# Substitutions in an antibody Fv against a Bacteroidota ArsR family transcriptional regulator

Target, the ArsR family regulator: MELLEVIKSLSNETRLNILKWLKDPYAHFPKEELSEEALELGVCVSDIAKKAGMSVPTVSDYLKTMAVANILIATRRGQWTYYKRNEQLLQELAMHIKNVL

Starting Fv, with heavy (HC) and light (LC) chains each numbered sequentially: VH: EVQLVQSGAEVKKPGSSVKVSCKASGGNFRKSVVSWVRQAPGQGLEWMGGYFIKRKKKNYAQKFQGRVTITADESTSTAYMELSSLRSEDTAVYYCARDDGIKVIFGQTEDSPEIYWGQGTLVTVSS VL: DIQMTQSPSSLSASVGDRVTITCRASQSDDDDLNWYQQKPGKAPKLLIYDTSSLQSGVPSRFSGSGSGTDFTLTISSLQPEDFATYYCQQDMHDEMTFGQGTKLEIK

Folding the sequences together gives this model.
């Protein structure tokens, strides 16, 4: 875990909000935009952008920042890119904060 | 091995519609993304739209929004593209392309691409 | 919206020449760029994926490189069967985007 890069990536209100939304997609995204398998790949960039009220390129840059820091897992299917939380890394961060910091 | 076979060439009048089929043999049709790409004579490749069948996610190029509809029949593993209100500039070869691959970005992937193309369908629009 | 600009638009070369074709993307730094070859009357054929990975069955004289927004396809020793049109391509922002193409002709 690259701790400083993870913390830098989380130091943005929009990126924190995205992380919260991806924790419970059914609470934050229209059900018509999600399949029952939404947690398999996560949420696509355009749906996240719609929720944020921002352009796709802007949200794509935010998501890439978090994925480079390994906070999100990005999966491509054709022209669609889906993002979900890296729960293993987030659990490691929580344990590191509790036990080391 | 995945093979894509498209329906035959068509001659259409302006103002009509065309529906081109793309039947797949092999692979997992439901988990694929199907795209339609056209090429006018002497011109480059132009993406028209795509459909991620499992997620029921569609996107159309702005140029074709309102005129193009992409559908799929899972029972026959066949994708369709319908273009309405045809004009002479819609004369082109129409290709289906199918992406069966999954790629994890910012990580190592060991999977080769699984991208397949149909043979193309010539649609001629003339009065 | 992603725009992809290829250089040159056309190119004349002889068998045995080293050929380089470039592609500039208006937005991209994830190294996920593909190269296609297309011969008249045929569907596009994938040559290079993920910027530099050679597709199965493609001769080793083809290579790809680049990063960020600048990408290159190289043919180290041109063969008669390599005269075709070449396209760069990227999947991004729910779209499949092609460059305008580079036509490679025999001199």
């Amino acid at each position: 875990m690259e701790l400083l890069e993870v913390i830098k990536s989380l130091s943005n209100e929009t990126r924190l909000n995205i992380l919260k939304w991806l924790k419970d997609p059914y609470a934050h995204f229209p059900k018509e935009e999600l399949s029952e398998e939404a947690l398999e790949l996560g949420v696509c960039v355009s749906d996240i952008a719609k929720k944020a009220g921002m352009s796709v390129p802007t949200v794509s840059d935010y998501l890439k920042t978090m994925a480079v820091a390994n906070i999100l897992i990005a999966t491509r299917r054709g022209q669609w890119t889906y993002y979900k939380r890296n729960e293993q890394l987030l659990q490691e961060l929580a344990m590191h904060i509790k036990n080391v910091l | 091995e995945v093979q894509l076979v498209q329906s035959g060439a068509e001659v259409k009048k302006p103002g009509s519609s065309v529906k081109v089929s793309c039947k797949a043999s092999g692979g997992n049709f439901r988990k694929s993304v199907v795209s339609w790409v056209r090429q006018a004579p002497g011109q480059g490749l132009e993406w028209m739209g795509g459909y991620f069948i499992k997620r029921k996610k569609k996107n159309y190029a702005q140029k074709f929004q309102g005129r193009v509809t992409i559908t799929a029949d899972e029972s026959t593993s066949t994708a369709y593209m319908e273009l309405s209100s045809l004009r002479s500039e819609d004369t082109a070869v129409y290709y289906c392309a199918r992406d069966d691959g999954i790629k994890v970005i910012f990580g190592q992937t060991e999977d080769s691409p699984e991208i397949y193309w149909g043979q193309g369908t010539l649609v001629t629009v003339s009065s | 919206d992603i725009q992809m600009t290829q250089s040159p638009s056309s190119l004349s070369a002889s068998v045995g020449d080293r050929v380089t074709i470039t592609c500039r993307a208006s937005q991209s730094d994830d190294d996920d760029l593909n190269w296609y070859q297309q011969k008249p009357g045929k569907a596009p054929k994938l040559l290079i994926y993920d910027t530099s990975s050679l597709q199965s069955g493609v001769p080793s004289r083809f290579s790809g490189s680049g990063s960020g927004t600048d990408f290159t396809l190289t043919i180290s020793s041109l063969q008669p069967e390599d005269f075709a049109t070449y396209y760069c391509q990227q999947d991004m922002h729910d779209e499949m985007t092609f460059g305008q193409g580079t036509k490679l002709e025999i001199k």

All structures and binding effects described here were computed, not measured.

## HC F106Y and LC D30K

With HC F106Y and LC D30K, the binder was predicted to bind about as before. HC Tyr106 kept the phenylalanine's packing against target Ala67 and Val68, lost Lys64, and gained packing and a backbone hydrogen bond with Ala74. LC position 30 made no lasting contact with either charge. The starting design remained the reference.

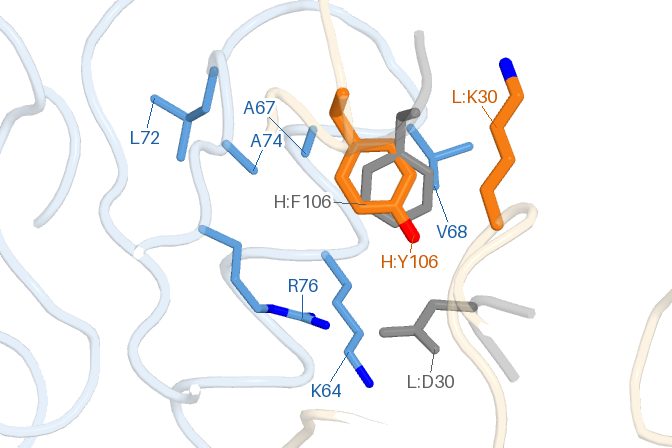
HC F106Y and LC D30K, with old side chains in gray, new ones in orange, and target residues including Lys64, Ala67, Val68 and Ala74 in blue. Throughout, dashed lines are the polar contacts of just the one model drawn; the text counts only contacts that most of the models share.

## HC I105L

For HC I105L, predicted binding improved. Like isoleucine, leucine at this CDR-H3 position lay against target Ala74 and Arg76 and shared a backbone hydrogen bond with Ala74. Neighboring HC Phe106 gained contact with Ala74, so moving the side-chain branch away from the backbone may have let the loop fit the target strand better. This variant became the reference.

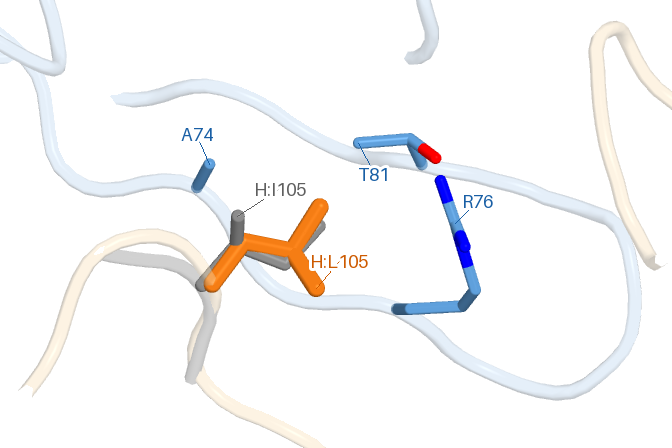
HC I105L with target Ala74, Arg76 and Thr81.

## HC F52S

Relative to the reference, HC F52S seemed to leave modelled complex formation unaffected. The CDR-H2 phenylalanine had touched target Leu41, Arg77, Trp80 and Tyr82, whereas serine reached only Trp80. New packing of HC Ile102 against target Leu41 and Thr75 may have compensated. The substitution was not kept.

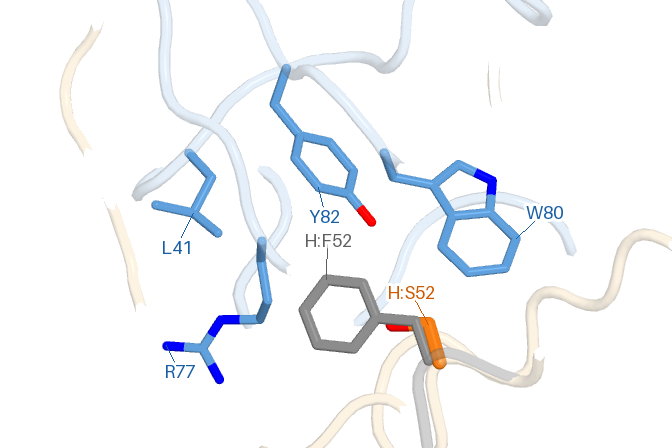
HC F52S with target Leu41, Arg77, Trp80 and Tyr82.

## HC K57G and HC G101A

The computed consequence of HC K57G with HC G101A was a loss in binding. Removing the CDR-H2 lysine eliminated a salt bridge to target Asp47 and most of its contact with Trp80, while HC Ala101 preserved the backbone hydrogen bond to target Arg77. The missing lysine was a plausible cause, but the pairing left that unproven. Both were dropped.

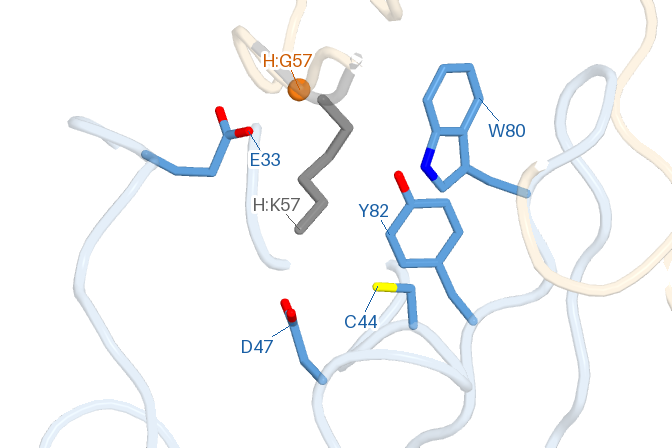
HC K57G with target Glu33, Asp47 and Trp80.

## HC R55S

Once HC R55S was made, the binder was expected to bind better. The CDR-H2 arginine had rested on target Ala38 and Tyr82 and hydrogen-bonded to the Gly42 backbone; serine sat against Glu37 instead. HC Phe52 also reached Glu37, HC Lys57 gained a hydrogen bond to the target Glu33 backbone, and HC Arg30 switched its salt bridge from Glu37 to Glu36. A smaller side chain may have let the loop settle against this acidic stretch. The variant became the reference.

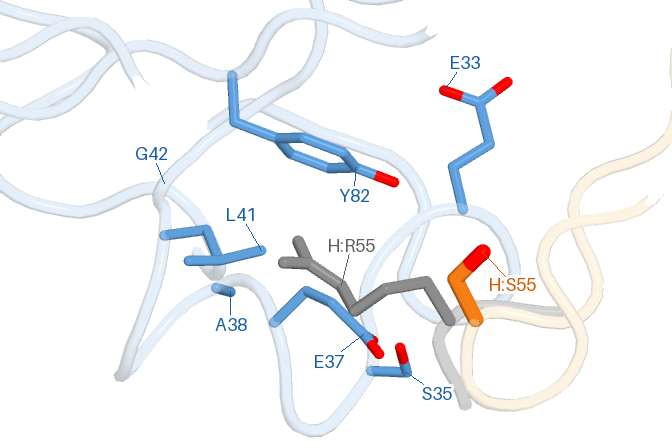
HC R55S with target Glu37, Ala38, Gly42 and Tyr82.

## HC K31H and HC V104M

The variant carrying HC K31H and HC V104M was predicted to bind about as well as the reference. HC position 31 bonded to target Arg77 through its backbone, which histidine could equally supply. HC Met104, like valine, only grazed target Ile73, Ala74 and Thr75. Neither was retained.

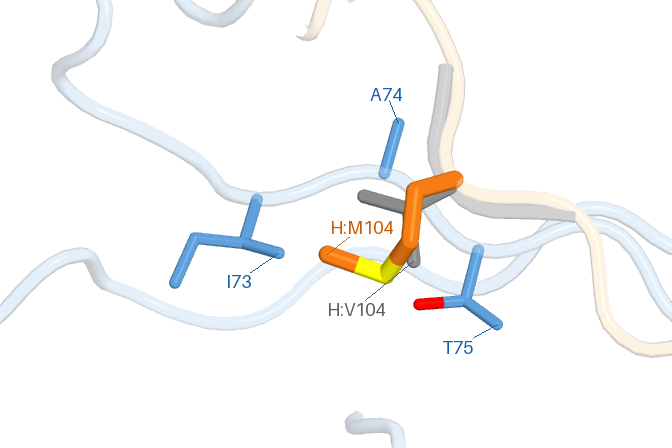
HC V104M with target Ile73, Ala74 and Thr75.

## HC I102L

Carrying HC I102L, the modelled binder engaged the target as before. Leucine kept this CDR-H3 position's contact with target Arg77 and added Thr75, and HC Asp100 gained a backbone hydrogen bond to Arg77. However, HC Lys31 now lay near that arginine, and the like charges may have offset the gains. The reference stood.

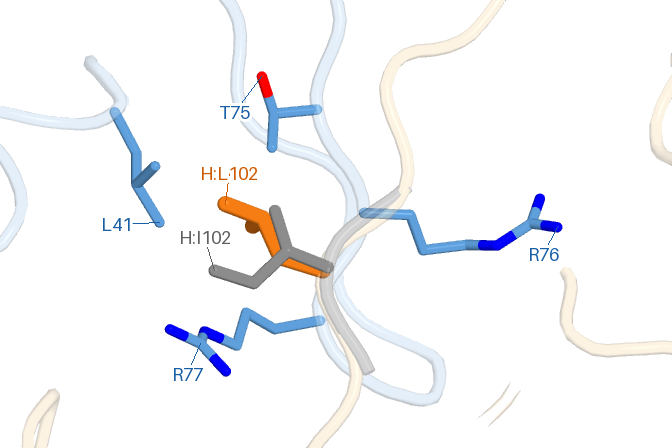
HC I102L with target Thr75 and Arg77.

## HC Y51F

With HC Y51F, computed binding held steady. Either ring only brushed target Trp80, suggesting that the hydroxyl contributed little to the interface. Adjacent HC Phe52 picked up target Leu41 without evident benefit, and the tyrosine stayed.

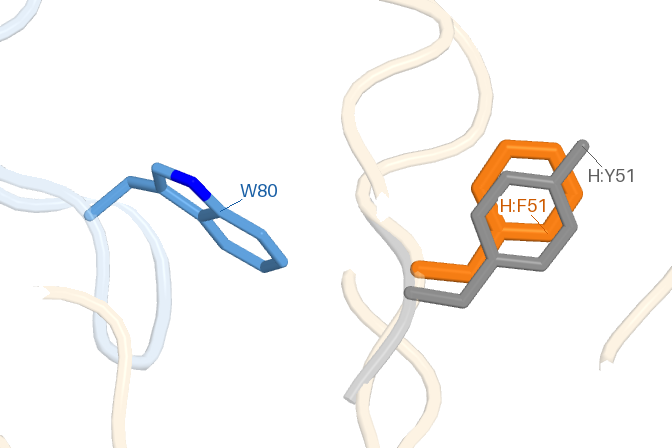
HC Y51F with target Trp80.

## HC V33N

Compared with the reference, HC V33N strongly disfavored predicted complex formation. The CDR-H1 valine had nestled against target Arg77, Gly78 and Trp80, around a turn between two strands. Asparagine packed only against Gly78, although it hydrogen-bonded to Gln79 and Trp80. The bonds from HC Ser35 to target Gln79 and HC Gly101 to target Arg77 disappeared, as did LC Asp91's contact with Gly78. The new polar contacts apparently could not repay the loss of a close nonpolar fit. Valine was kept.

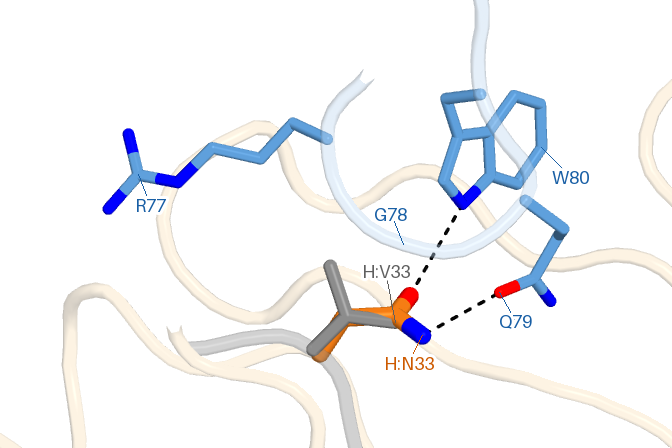
HC V33N with target Arg77, Gly78, Gln79 and Trp80.

## HC D99E

The modelled effect of HC D99E was weaker binding. Aspartate at the base of CDR-H3 had fitted against target Gly78; glutamate scarcely met it, and HC Ser35 again lost its hydrogen bond to target Gln79. Since the charge was unchanged, the extra length probably disturbed the fit around the turn. The variant was set aside.

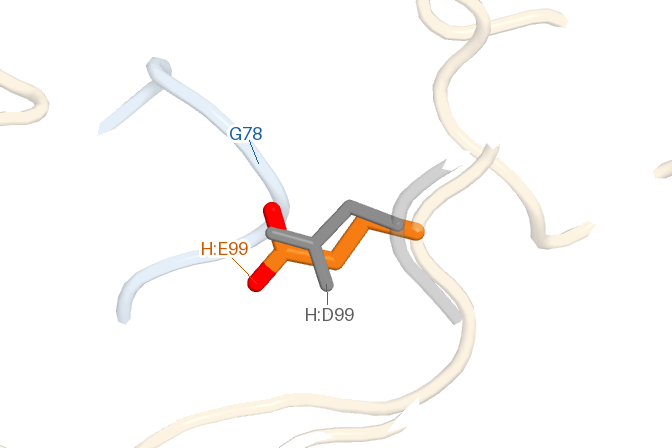
HC D99E with target Gly78.

## HC F52K

With HC F52K in place, the binder was expected to bind far worse. Lysine formed a salt bridge to target Glu37 and a hydrogen bond to Tyr82 and still touched Trp80, but the packing against Arg77 vanished. HC Lys31 and HC Gly101 also lost their backbone bonds to that arginine. Because serine had been tolerated, a positive charge near Arg77 was a likelier explanation than loss of the ring. Lysine was not adopted.

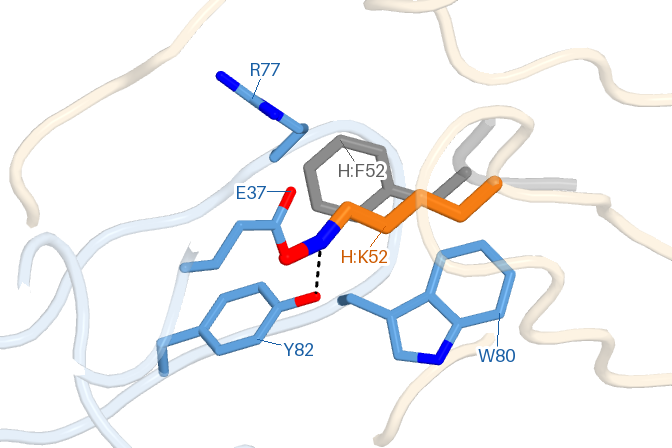
HC F52K with target Glu37, Arg77, Trp80 and Tyr82.

## HC F52Q

The HC F52Q variant was computed to bind about as tightly as the reference. Glutamine maintained contact with target Arg77, Trp80 and Tyr82 and hydrogen-bonded to Tyr82, consistent with a site that accepted varied uncharged residues. HC Gly101 lost its bond to Arg77 here too, so that loss alone was unlikely to explain the lysine result. Phenylalanine remained.

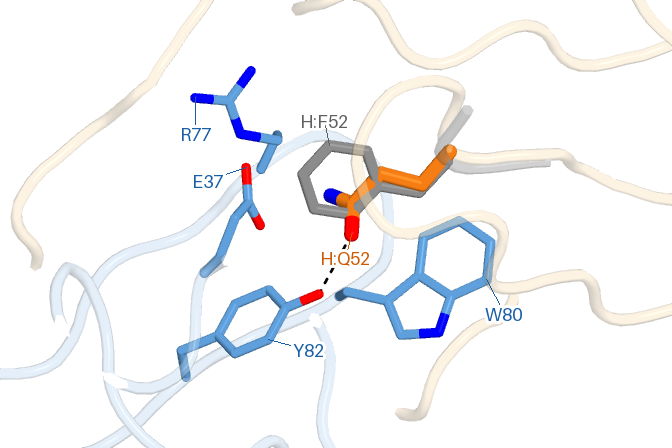
HC F52Q with target Glu37, Arg77, Trp80 and Tyr82.

## HC K54L and HC I102E

Given HC K54L and HC I102E, the binder was predicted to bind more readily. HC Leu54 gave up the lysine's salt bridges to target Glu36 and Glu40, stayed against Glu37, and hydrogen-bonded through its backbone to target Ser35. HC Glu102 kept the isoleucine's packing against target Arg77, reached Thr75, and formed a salt bridge with Arg77. Nearby, HC Asn59 gained contact with target Trp80.

Leucine at HC position 102 had offered similar packing without benefit, which made charge pairing an attractive explanation, but neither substitution was tested alone. Both entered the reference.

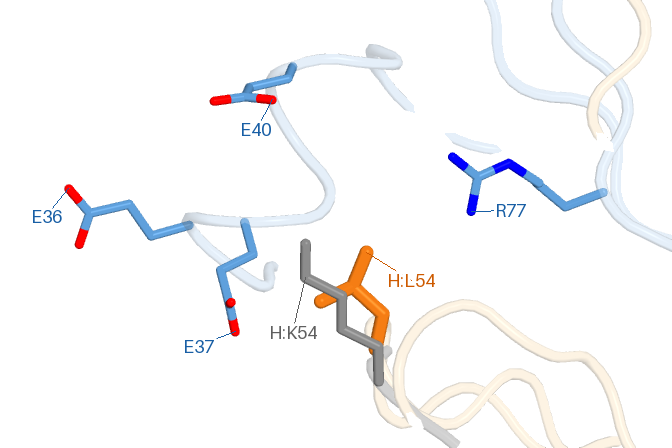
HC K54L with target Glu36, Glu37, Glu40 and Arg77.

## LC D91N

For LC D91N, predicted binding was essentially unchanged. Asparagine in CDR-L3 reproduced the aspartate's backbone hydrogen bond to target Arg76 and its packing against Gly78 and Gln79, so the charge appeared dispensable. The reference was retained.

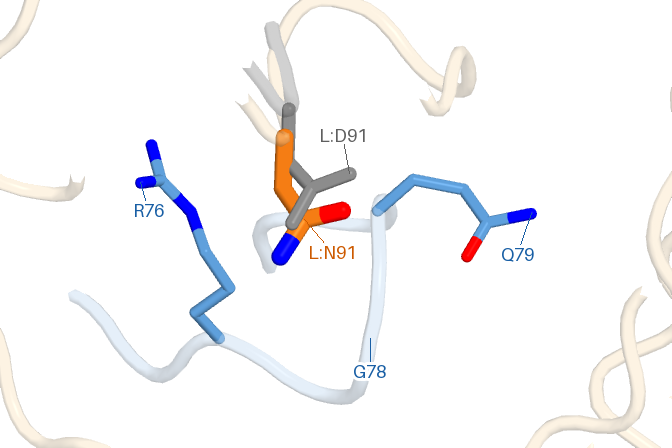
LC D91N with target Arg76, Gly78 and Gln79.

## HC K57V and HC N59G

Against the reference, HC K57V with HC N59G sharply disfavored modelled complex formation. HC Val57 still touched target Trp80 but could not replace the lysine's salt bridge to Asp47 or its hydrogen bond to the Glu33 backbone. HC Gly59 lost nearly all of the asparagine's contact with Trp80. Both variants lacking HC Lys57 had thus fared worse, suggesting that its polar contacts mattered, though each carried a second substitution. The pair was discarded.

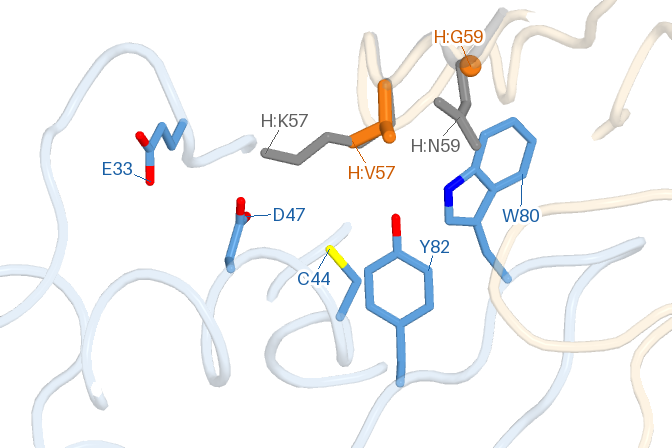
HC K57V and HC N59G with target Glu33, Asp47 and Trp80.

## HC F106Y

The variant with HC F106Y alone was expected to bind about as well as the reference. Both rings lay across target Lys64, Ala67 and Val68 on a helix and Ala74 on a strand. The hydroxyl added no new contact, and the substitution was not carried forward.

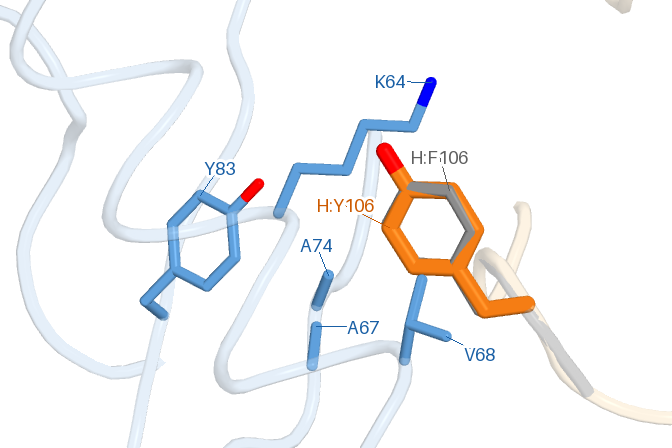
HC F106Y with target Lys64, Ala67, Val68 and Ala74.

## HC N28S

HC N28S made no appreciable difference to computed binding. Neither asparagine nor serine at this CDR-H1 position engaged the target consistently, and the reference stood.

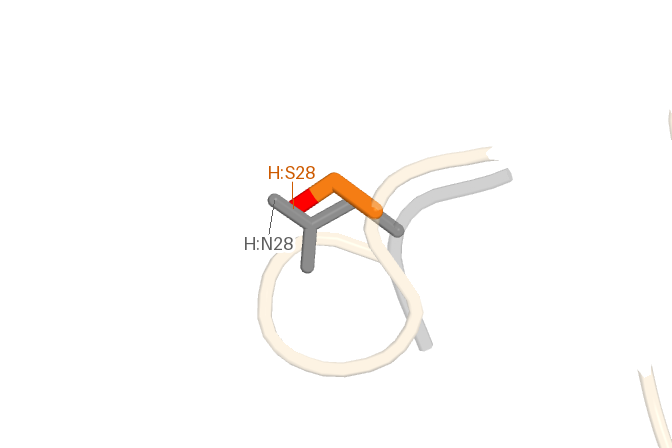
HC N28S, with no target residue near enough to draw.

## The design with HC K54L, R55S, I102E and I105L

The best design overall combined these four substitutions. It was predicted to bind far better than the starting Fv, and its interface was modelled with confidence.

Final sequence: VH: EVQLVQSGAEVKKPGSSVKVSCKASGGNFRKSVVSWVRQAPGQGLEWMGGYFILSKKKNYAQKFQGRVTITADESTSTAYMELSSLRSEDTAVYYCARDDGEKVLFGQTEDSPEIYWGQGTLVTVSS VL: DIQMTQSPSSLSASVGDRVTITCRASQSDDDDLNWYQQKPGKAPKLLIYDTSSLQSGVPSRFSGSGSGTDFTLTISSLQPEDFATYYCQQDMHDEMTFGQGTKLEIK

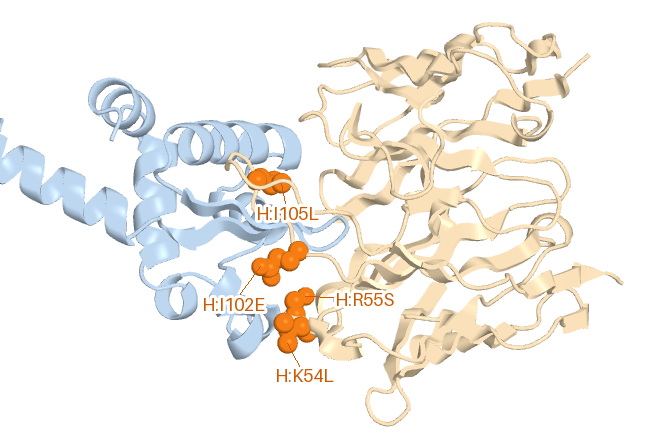
The whole final complex, with the target in pale blue, the binder in pale orange, and side chains that differ from the start as orange spheres.

## What the predictions favored

The predictions favored a close fit around target Arg77 to Trp80: a compact nonpolar valine at HC 33, a short aspartate at HC 99, and HC Ser35 hydrogen-bonded to target Gln79. Along the target strand, they favored HC Leu105 beside Ala74, with either phenylalanine or tyrosine at HC 106 covering the adjacent helix. LC Asp32 paired with target Arg76 and LC Asp94 bonded to target Ser46 and Gln79, but neither was varied.

In CDR-H2, the preferred arrangement had a small serine at HC 55, HC Lys57 facing target Asp47, and HC Asn59 against target Trp80, the last two supported only by double substitutions. HC Leu54 and an acidic HC Glu102 facing target Arg77 were favored as a pair. HC 52 accepted uncharged side chains of quite different sizes.

The changes to avoid were lysine at HC 52, asparagine at HC 33, a longer acid at HC 99, and the combinations that removed HC Lys57. The first two added polar contacts yet greatly weakened predicted binding, so a new hydrogen bond or salt bridge was no assurance of a better design.